# Mutating a nanobody against a Paenibacillus permease

The target is a permease from Paenibacillus thiaminolyticus, possibly just one domain of it.

Target sequence: MSISKTEPEEIEIYNVNSMSMNSGEEDRLLVVLTEPIHLRTIDEAISSARPVEGVAKVAQPHFRIHYNNTNYYVWLSKDEQYGAFMNADQSHTLYSLSDRSINQLQELFNDLHLWREPAGSGTGGGS

Starting nanobody, numbered sequentially along the chain: QVQLQESGGGLVQPGGSLRLSCAASGTTSKLGYMGWYRQAPGKERELVASILSPEITSYAESVEGRFTISRDNVKNTLYLQMNSLKPEDTAMYYCRDRFTGSWGQGTQVTVSS

Structure prediction before any mutation:
């Protein structure tokens, strides 16, 4: 079994700054992952994802993951079964996460408290 | 076990519009990663549009700008709005639920003078 010789020793997860009322600040670092199980979860999510064919239309991502000198924009729902990412430097292809990886990432984000607090959003009109 | 039923197909002139619907029933599963596919005679079934979430959609290049995928989670229904239809859009259209792998029965769209 070959392990990547460039496997990262740490992975950074950021909250993406949408250029909102946050004074134009850079993306906010949420966590630096160093535990092998966490690193493997991210690595498997990226490596097992499948390209979504066609021309993708996406809203502003909420997360950015810095993995192996590459930045990925990430869409991940706390409560729904979807997840996707796009290479920030080569944003021609959207990748969909496997169901397994969505579950594992949701657990990781729950355990590390990475979600934005949903309280105060105030609207239920989107269903 | 999810059951999918397409409707809304028919015969339309070039430049016309149709709206396809795909009603989901059976279990109480919410609509998730859904897609519309089409198959013309003698061709492989191909993706037309997919929706991962209300904010994440994808389209075949041949339909981008003309077709719009959407869903209504209250009615458990997937939609495909098809505008500026061309004869090349003639095909059997199928909806698919990626979580269950289920396909609908299909609805025929024919674009002809």
């Amino acid at each position: 079994m070959s392990i990547s010789k460039t496997e990262p020793e740490e992975i950074e997860i950021y909250n993406v700054n949408s250029m909102s009322m946050n004074s134009g600040e850079e993306d906010r670092l949420l966590v630096v992952l160093t535990e092998p199980i966490h690193l493997r979860t991210i690595d498997e999510a990226i490596s097992s994802a499948r390209p979504v064919e066609g021309v993708a239309k996406v809203a502003q991502p909420h997360f950015r993951i810095h993995y192996n000198n590459t930045n990925y924009y990430v869409w991940l729902s706390k409560d729904e079964q979807y997840g996707a990412f796009m290479n920030a430097d080569q944003s021609h292809t959207l990748y969909s996460l496997s169901d397994r990886s969505i579950n594992q990432l949701q657990e990781l984000f729950n355990d590390l408290h990475l979600w934005r607090e949903p309280a105060g959003s105030g609207t239920g009109g989107g269903s | 076990q999810v059951q999918l039923q397409e409707s809304g197909g028919g015969l339309v002139q070039p430049g016309g519009s149709l709206r396809l619907s795909c009603a989901a029933s059976g279990t109480t599963s919410k609509l998730g990663y859904m897609g519309w596919y089409r198959q013309a005679p003698g061709k492989e079934r191909e993706l037309v549009a997919s929706i991962l979430s209300p904010e994440i959609t994808s389209y075949a290049e041949s339909v981008e700008g003309r077709f719009t995928i959407s869903r209504d989670n209250v009615k458990n229904t997937l939609y495909l709005q098809m505008n500026s239809l061309k004869p090349e859009d003639t095909a059997m259209y199928y909806c698919r639920d990626r979580f269950t792998g289920s396909w609908g029965q299909g609805t025929q769209v024919t674009v002809s003078s």

Every structure and change in binding described here comes from a computational model, not from an experiment.

## CDR2 and the target's strand

Round 1. What does p.Ser58Ala do in the binder's CDR2?

Prediction: The modelled interface improves, and this design becomes the parent for further mutations. Binder Ser58 hydrogen-bonds to the backbone of target Glu53, whereas alanine only brushes target Val52, Glu53, Val55 and Ala56. A methyl group may suit these largely nonpolar neighbors well enough to make the bond dispensable.

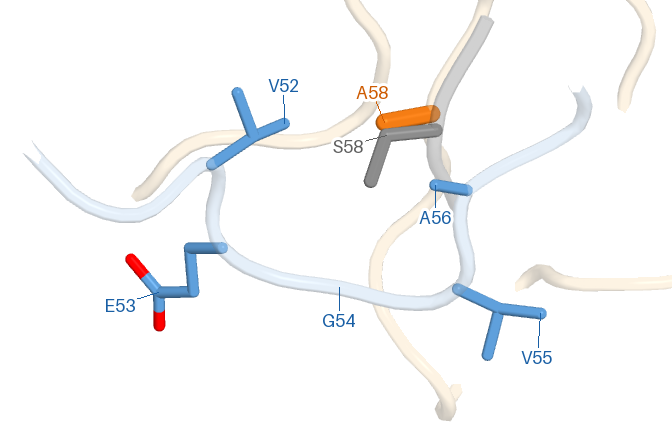
Binder p.Ser58Ala beside target Val52 through Ala56, with the old side chain gray, the new one orange and the target blue. Dashes in these pictures mark polar contacts in a single prediction; some don't hold up in repeat predictions, and the text doesn't count them.

Round 2. How does p.Glu55Gly, also in CDR2, fare?

Prediction: Computed binding goes down sharply. Glycine keeps the backbone hydrogen bond to target Ala59 but loses glutamate's packing on that residue and its hydrogen bond to target His62. Binder Ile56 also comes away from target Val58, so the side chain may help steady the loop.

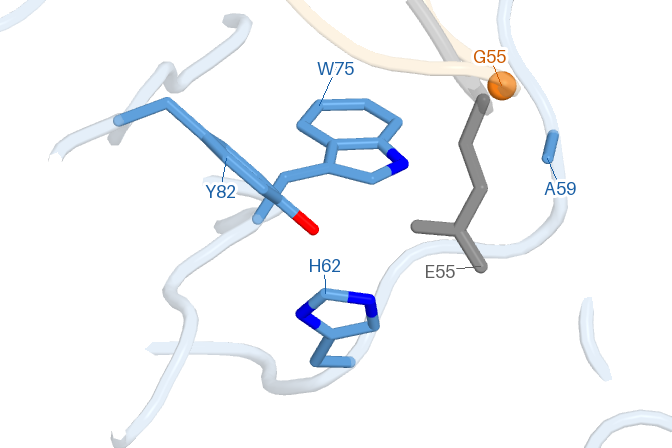
Binder p.Glu55Gly with target Ala59, His62, Trp75 and Tyr82.

Round 3. What about p.Tyr59Asn/p.Phe99Tyr, in CDR2 and CDR3?

Prediction: Computed binding is essentially unchanged, and the parent stays. Binder Asn59 retains the backbone bond to target Val55 but lacks tyrosine's packing on target Lys57. At binder position 99, phenylalanine grazes target Gln81 and Asp99, and tyrosine only Asp99. The preserved backbone pairing may explain the tolerance.

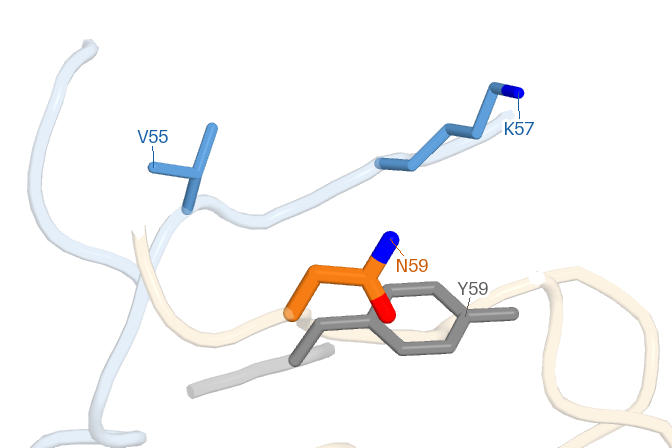
Binder p.Tyr59Asn with target Val55 and Lys57.

Round 4. What happens with p.Ile56Phe in CDR2?

Prediction: The modelled interface deteriorates badly. Binder Ile56 nestles against target Val58, Trp75 and Tyr82, but with phenylalanine the model finds no reliable arrangement of the complex. A rigid ring is plausibly too bulky for this hydrophobic patch.

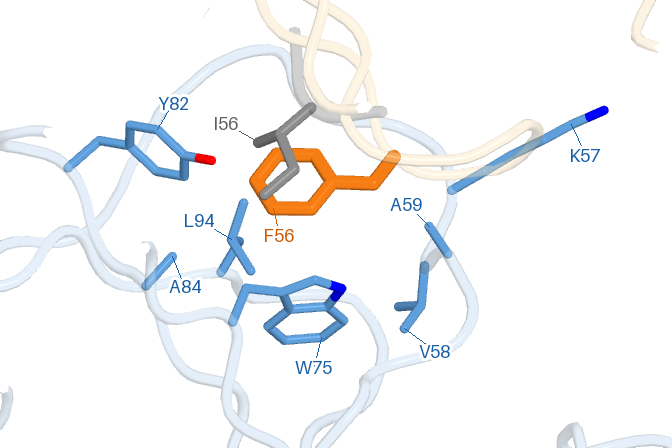
Binder p.Ile56Phe near target Val58, Trp75, Tyr82 and Leu94.

Round 5. And p.Ser53Thr, earlier in the same loop?

Prediction: Predicted affinity falls steeply. Binder Ser53 rests against target Tyr82, and the threonine variant cannot be placed with confidence. Branching next to the backbone might disturb the loop, though the contacts do not establish a cause.

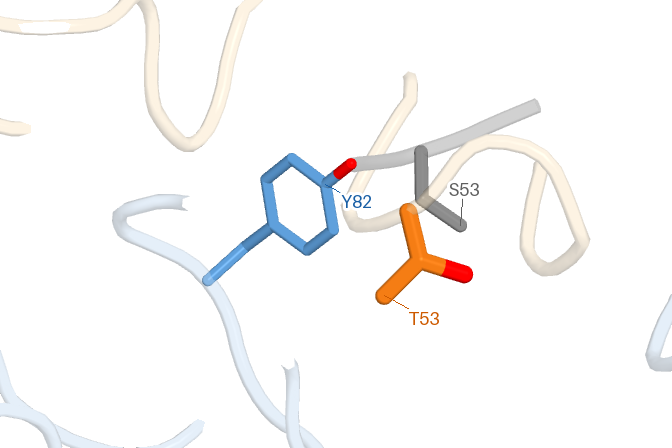
Binder p.Ser53Thr beside target Tyr82.

Round 6. What does p.Tyr59His do?

Prediction: The variant is predicted to bind better and becomes the parent. Like tyrosine, binder His59 pairs its backbone with target Val55 and lies against target Lys57. It adds packing on Val55 and another hydrogen bond to that residue's backbone. A compact ring with polar nitrogens seems well matched to a strand's edge.

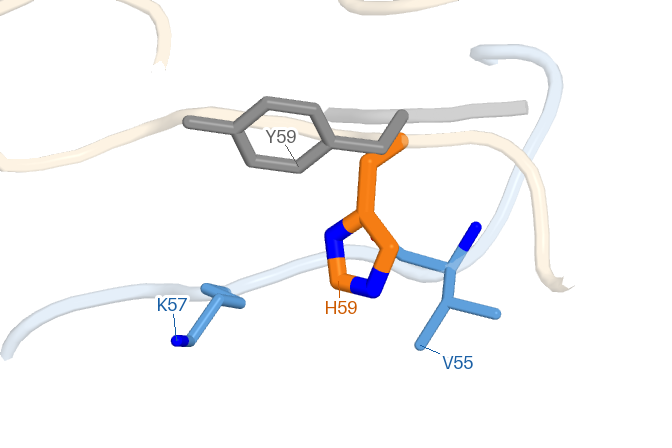
Binder p.Tyr59His with target Val55 and Lys57.

## CDR2 and its neighboring loops

Round 7. How does p.Leu52Phe fare in CDR2?

Prediction: Computed binding goes down. Binder Leu52 lightly touches target Val52, Tyr82, Gly83, Ala84 and Ser96, while phenylalanine settles on Val52 alone. A salt bridge appears between binder Arg71 and target Glu80, yet the ring may fit this spot less well than an aliphatic chain.

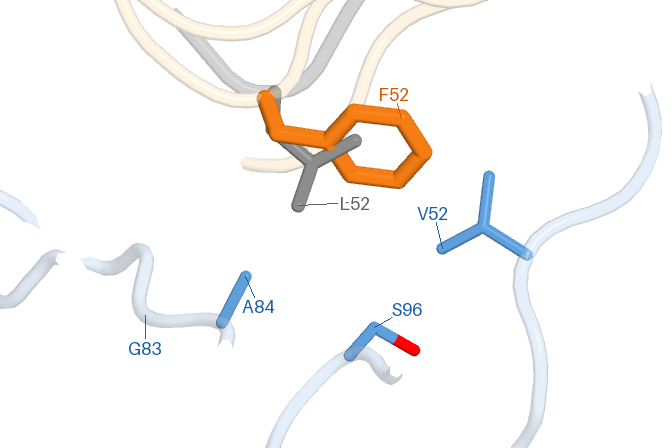
Binder p.Leu52Phe with target Val52, Gly83, Ala84 and Ser96.

Round 8. What comes of p.Tyr33Lys/p.Ser50Asp, in CDR1 and CDR2?

Prediction: The pair is computed to be strongly unfavorable. Binder Tyr33 leans on target Ser96 and binder Ser50 skims target Val52, but neither charged replacement holds a lasting contact. Binder Leu47 and Phe99 lose their packing on target Glu53 and Asp99, respectively. New packing by binder Leu52, Pro54 and Ile56 evidently does not compensate, and either mutation could be responsible.

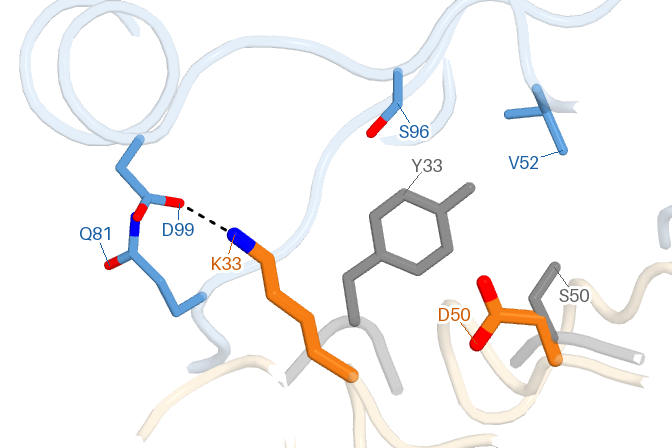
Binder p.Tyr33Lys/p.Ser50Asp with target Val52, Gln81, Ser96 and Asp99.

Round 9. What about p.Glu55Pro/p.Phe99Asn?

Prediction: Predicted affinity falls. Binder Pro55 keeps both the backbone bond and the packing with target Ala59. Binder Asn99 merely grazes target Gln81 and Asp99, where phenylalanine sits more closely in this parent. Proline's rigidity and lack of a polar tip could matter, but the two effects cannot be separated.

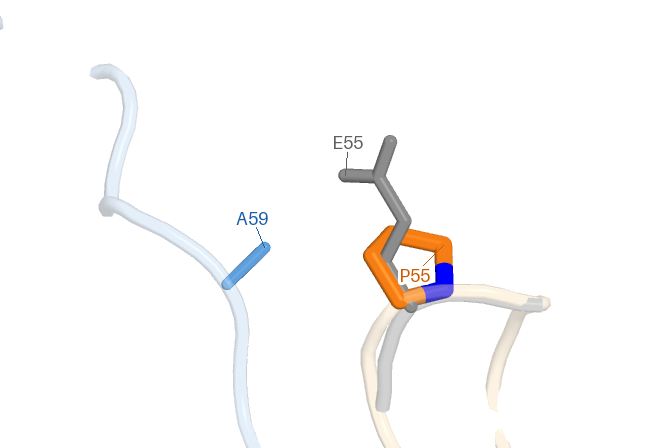
Binder p.Glu55Pro beside target Ala59.

Round 10. How does the CDR2 pair p.Ser50Thr/p.His59Asp turn out?

Prediction: This design is predicted to bind worse. Binder Asp59 keeps the backbone pairing and forms a salt bridge with target Lys57, but gives up histidine's packing and extra bond to target Val55. Binder Thr50 adds a faint touch on target Glu53 to serine's on Val52. Binder Ile56 gains target Leu94, while binder Tyr33 leaves target Ser96. The salt bridge apparently cannot offset the combined losses.

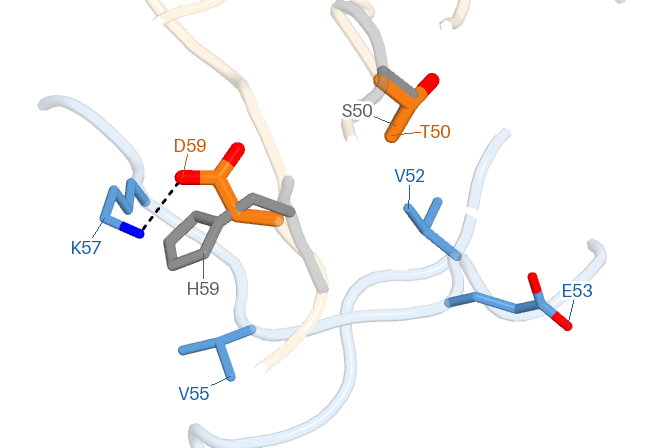
Binder p.Ser50Thr/p.His59Asp with target Val52, Glu53, Val55 and Lys57.

Round 11. What does p.Ile56Tyr/p.Thr57Ser do to CDR2?

Prediction: Computed binding drops a long way. In the parent, binder Ile56 sits on target Trp75 and binder Thr57 pairs its backbone with target Lys57. The variant has no dependable binding geometry. This echoes phenylalanine at binder position 56, although the serine may contribute too.

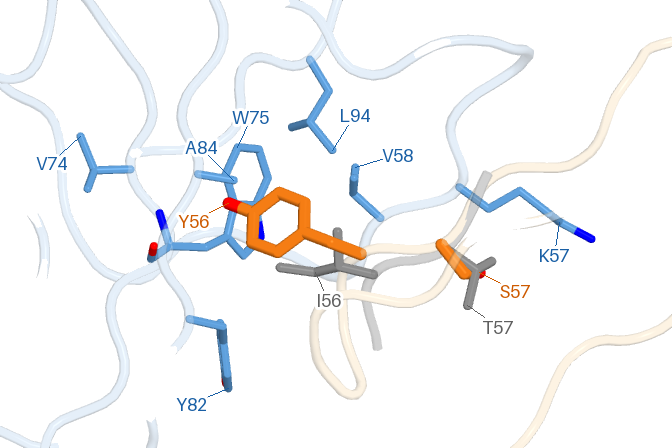
Binder p.Ile56Tyr/p.Thr57Ser laid onto the parent's pose, near target Lys57, Val58, Trp75 and Tyr82.

Round 12. And p.Tyr33Gln/p.Ser53Phe?

Prediction: The modelled interface deteriorates. Binder Gln33 has only a weak version of tyrosine's contact with target Ser96. Binder Phe53 extends beyond target Tyr82 to Trp75 and Gly83, and binder Leu52 and Ile56 gain packing on target Val52 and Leu94, respectively. Losing the tyrosine may outweigh all this. Since phenylalanine is accommodated, size alone cannot explain threonine's earlier result.

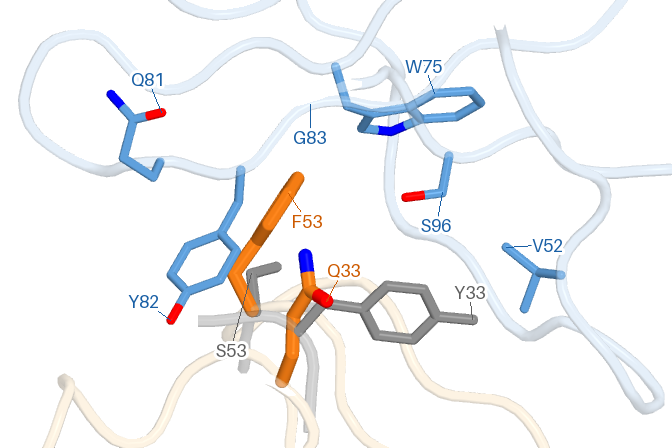
Binder p.Tyr33Gln/p.Ser53Phe with target Trp75, Tyr82, Gly83 and Ser96.

## Around target Val52, Trp75 and Tyr82

Round 13. What happens with the reversion p.Ala58Ser?

Prediction: Predicted affinity holds roughly level, and alanine stays. Binder Ser58 trades alanine's light contacts for the original hydrogen bond to target Glu53's backbone. With binder His59 present, either small residue serves, so alanine's earlier advantage may be modest or depend on context.

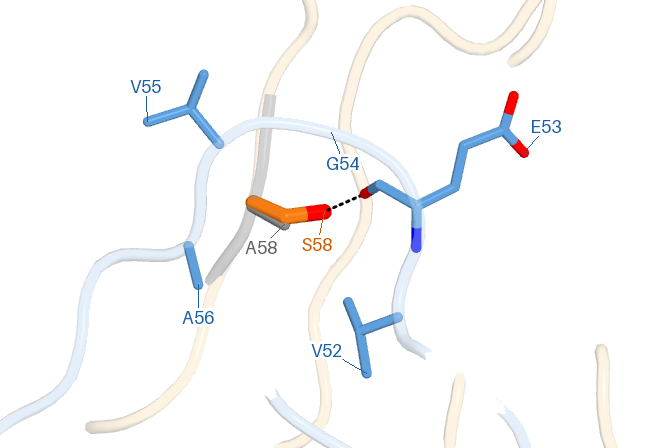
Binder p.Ala58Ser beside target Val52 through Ala56.

Round 14. How does p.Leu52Ile/p.Phe99Ser fare?

Prediction: Predicted affinity rises, and both mutations enter the parent. Binder Ile52 replaces leucine's scattered touches with firm packing on target Tyr82, and binder Ile56 gains target Leu94. Binder Ser99 makes no persistent contact, giving up phenylalanine's hold on target Gln81 and Asp99. Snugger CDR2 packing is a plausible reason, but neither mutation is tested alone.

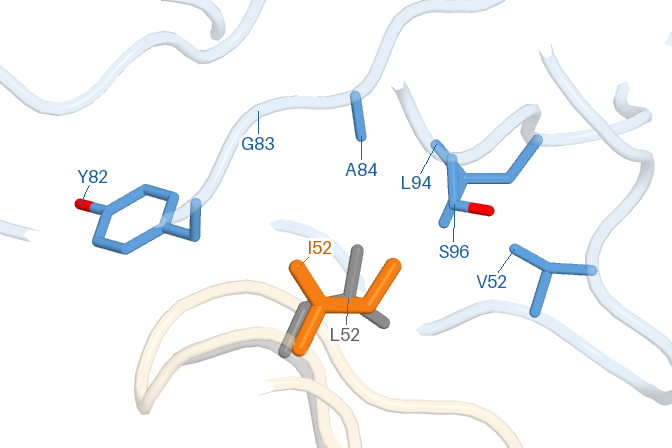
Binder p.Leu52Ile with target Val52, Tyr82, Ala84 and Leu94.

Round 15. What does p.Ile56Val do?

Prediction: Computed binding hardly moves, and isoleucine is retained. Binder Val56 still packs against target Trp75 and Leu94, though it no longer reaches Tyr82 and Ala84. The patch seems to accept a smaller branched aliphatic chain far more readily than a ring.

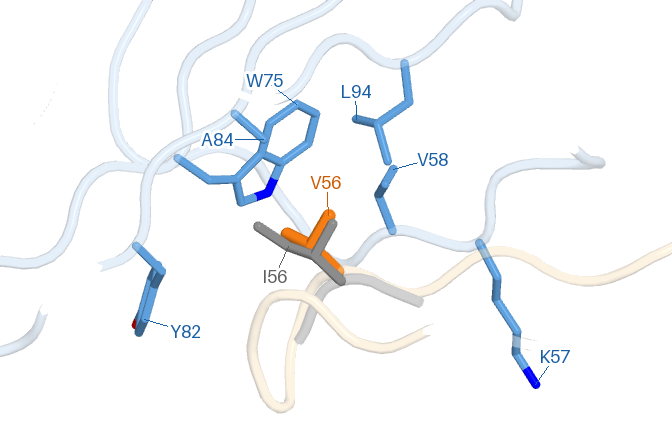
Binder p.Ile56Val with target Trp75, Tyr82, Ala84 and Leu94.

Round 16. What about p.Tyr33Thr/p.Glu55Asp?

Prediction: The combination is computed to be unfavorable. Binder Thr33 loses tyrosine's contact with target Ser96. Binder Asp55 keeps its hold on target Ala59 but lacks the bond to target His62, presumably being too short. Binder Arg98 gains a hydrogen bond to target Ser96 while approaching the like-charged target Arg50. Any of these losses or the repulsion could contribute.

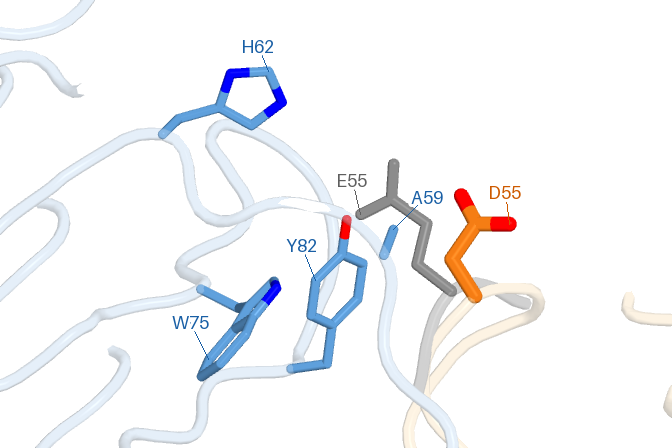
Binder p.Glu55Asp with target Ala59, His62, Trp75 and Tyr82.

Round 17. How does p.Ala58Ile turn out?

Prediction: The variant is predicted to bind much worse. Where alanine makes only glancing contact, binder Ile58 presses on target Val52, Gly54, Ala56 and Leu94, and the nanobody shifts. Binder Glu55, Ile56 and Glu64 gain packing, but binder Ile52 and Ile56 both leave target Tyr82, and binder Leu47 leaves target Glu53. The extra bulk appears to lever the binder out of place.

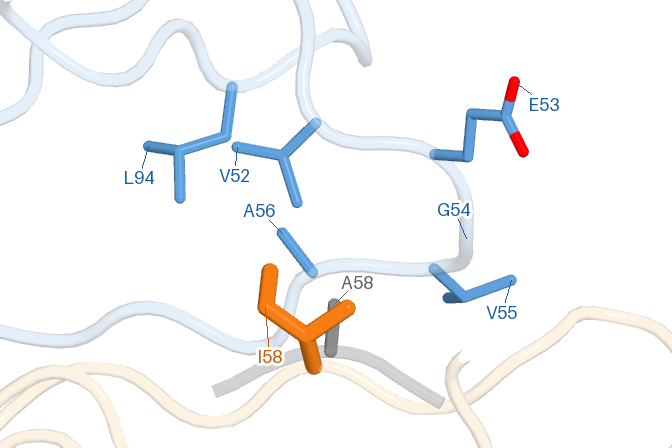
Binder p.Ala58Ile with target Val52, Gly54, Ala56 and Leu94.

Round 18. And p.Ala58Phe?

Prediction: Computed binding goes down markedly. Alanine's light contact with the target's Val52 to Ala56 stretch gives way to a complex that cannot be reliably modelled. As with isoleucine, there is probably too little room.

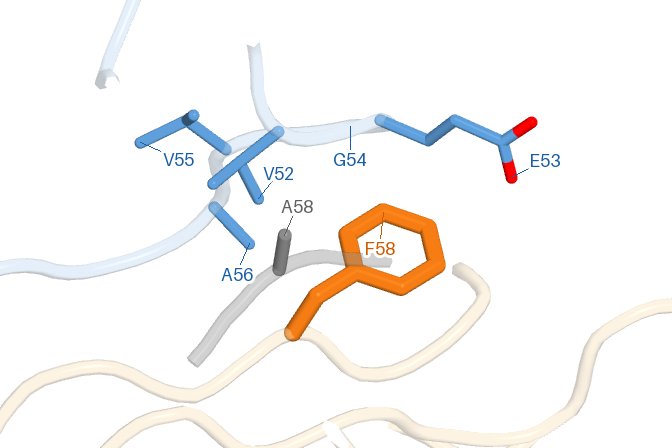
Binder p.Ala58Phe beside target Val52 through Ala56.

## What this target wants from a binder

The best design comes from round 14 and carries p.Leu52Ile/p.Ser58Ala/p.Tyr59His/p.Phe99Ser. It is predicted to bind much better than the starting nanobody, with moderate confidence in the modelled interface.

Its sequence: QVQLQESGGGLVQPGGSLRLSCAASGTTSKLGYMGWYRQAPGKERELVASIISPEITAHAESVEGRFTISRDNVKNTLYLQMNSLKPEDTAMYYCRDRSTGSWGQGTQVTVSS

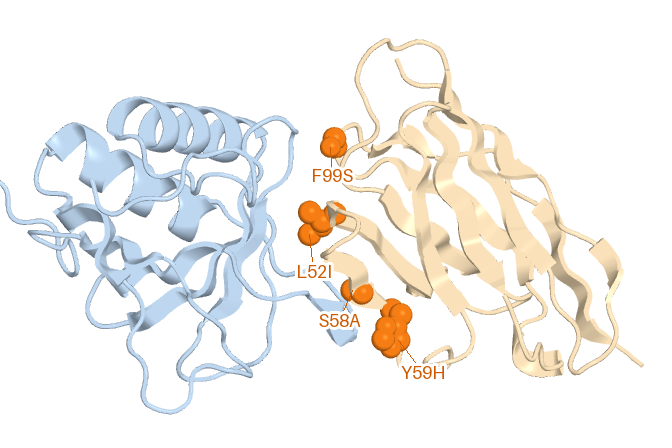
The whole complex, with the target pale blue, the binder pale orange and side chains that differ from the start as orange spheres.

The predictions favor an interface carried by CDR2, with binder Glu55, Thr57 and His59 pairing their backbones with target Ala59, Lys57 and Val55, respectively. Glutamate at binder position 55 can also reach target His62, and histidine at 59 adds a bond and packing on target Val55. Binder position 58 needs something small, alanine or serine.

Beside that strand, the models prefer branched aliphatic side chains: isoleucine or valine at binder position 56 against target Trp75 and Leu94, and probably isoleucine at 52 against target Tyr82. Binder Ser53 is best kept. So is binder Tyr33 on target Ser96, although it is only ever changed in pairs. Binder Phe99 appears dispensable.

The predictions argue against aromatic rings at binder positions 52, 56 and 58, isoleucine at 58, glycine at 55 and threonine at 53. Extra packing or a new salt bridge is not enough to raise predicted affinity when the existing fit suffers.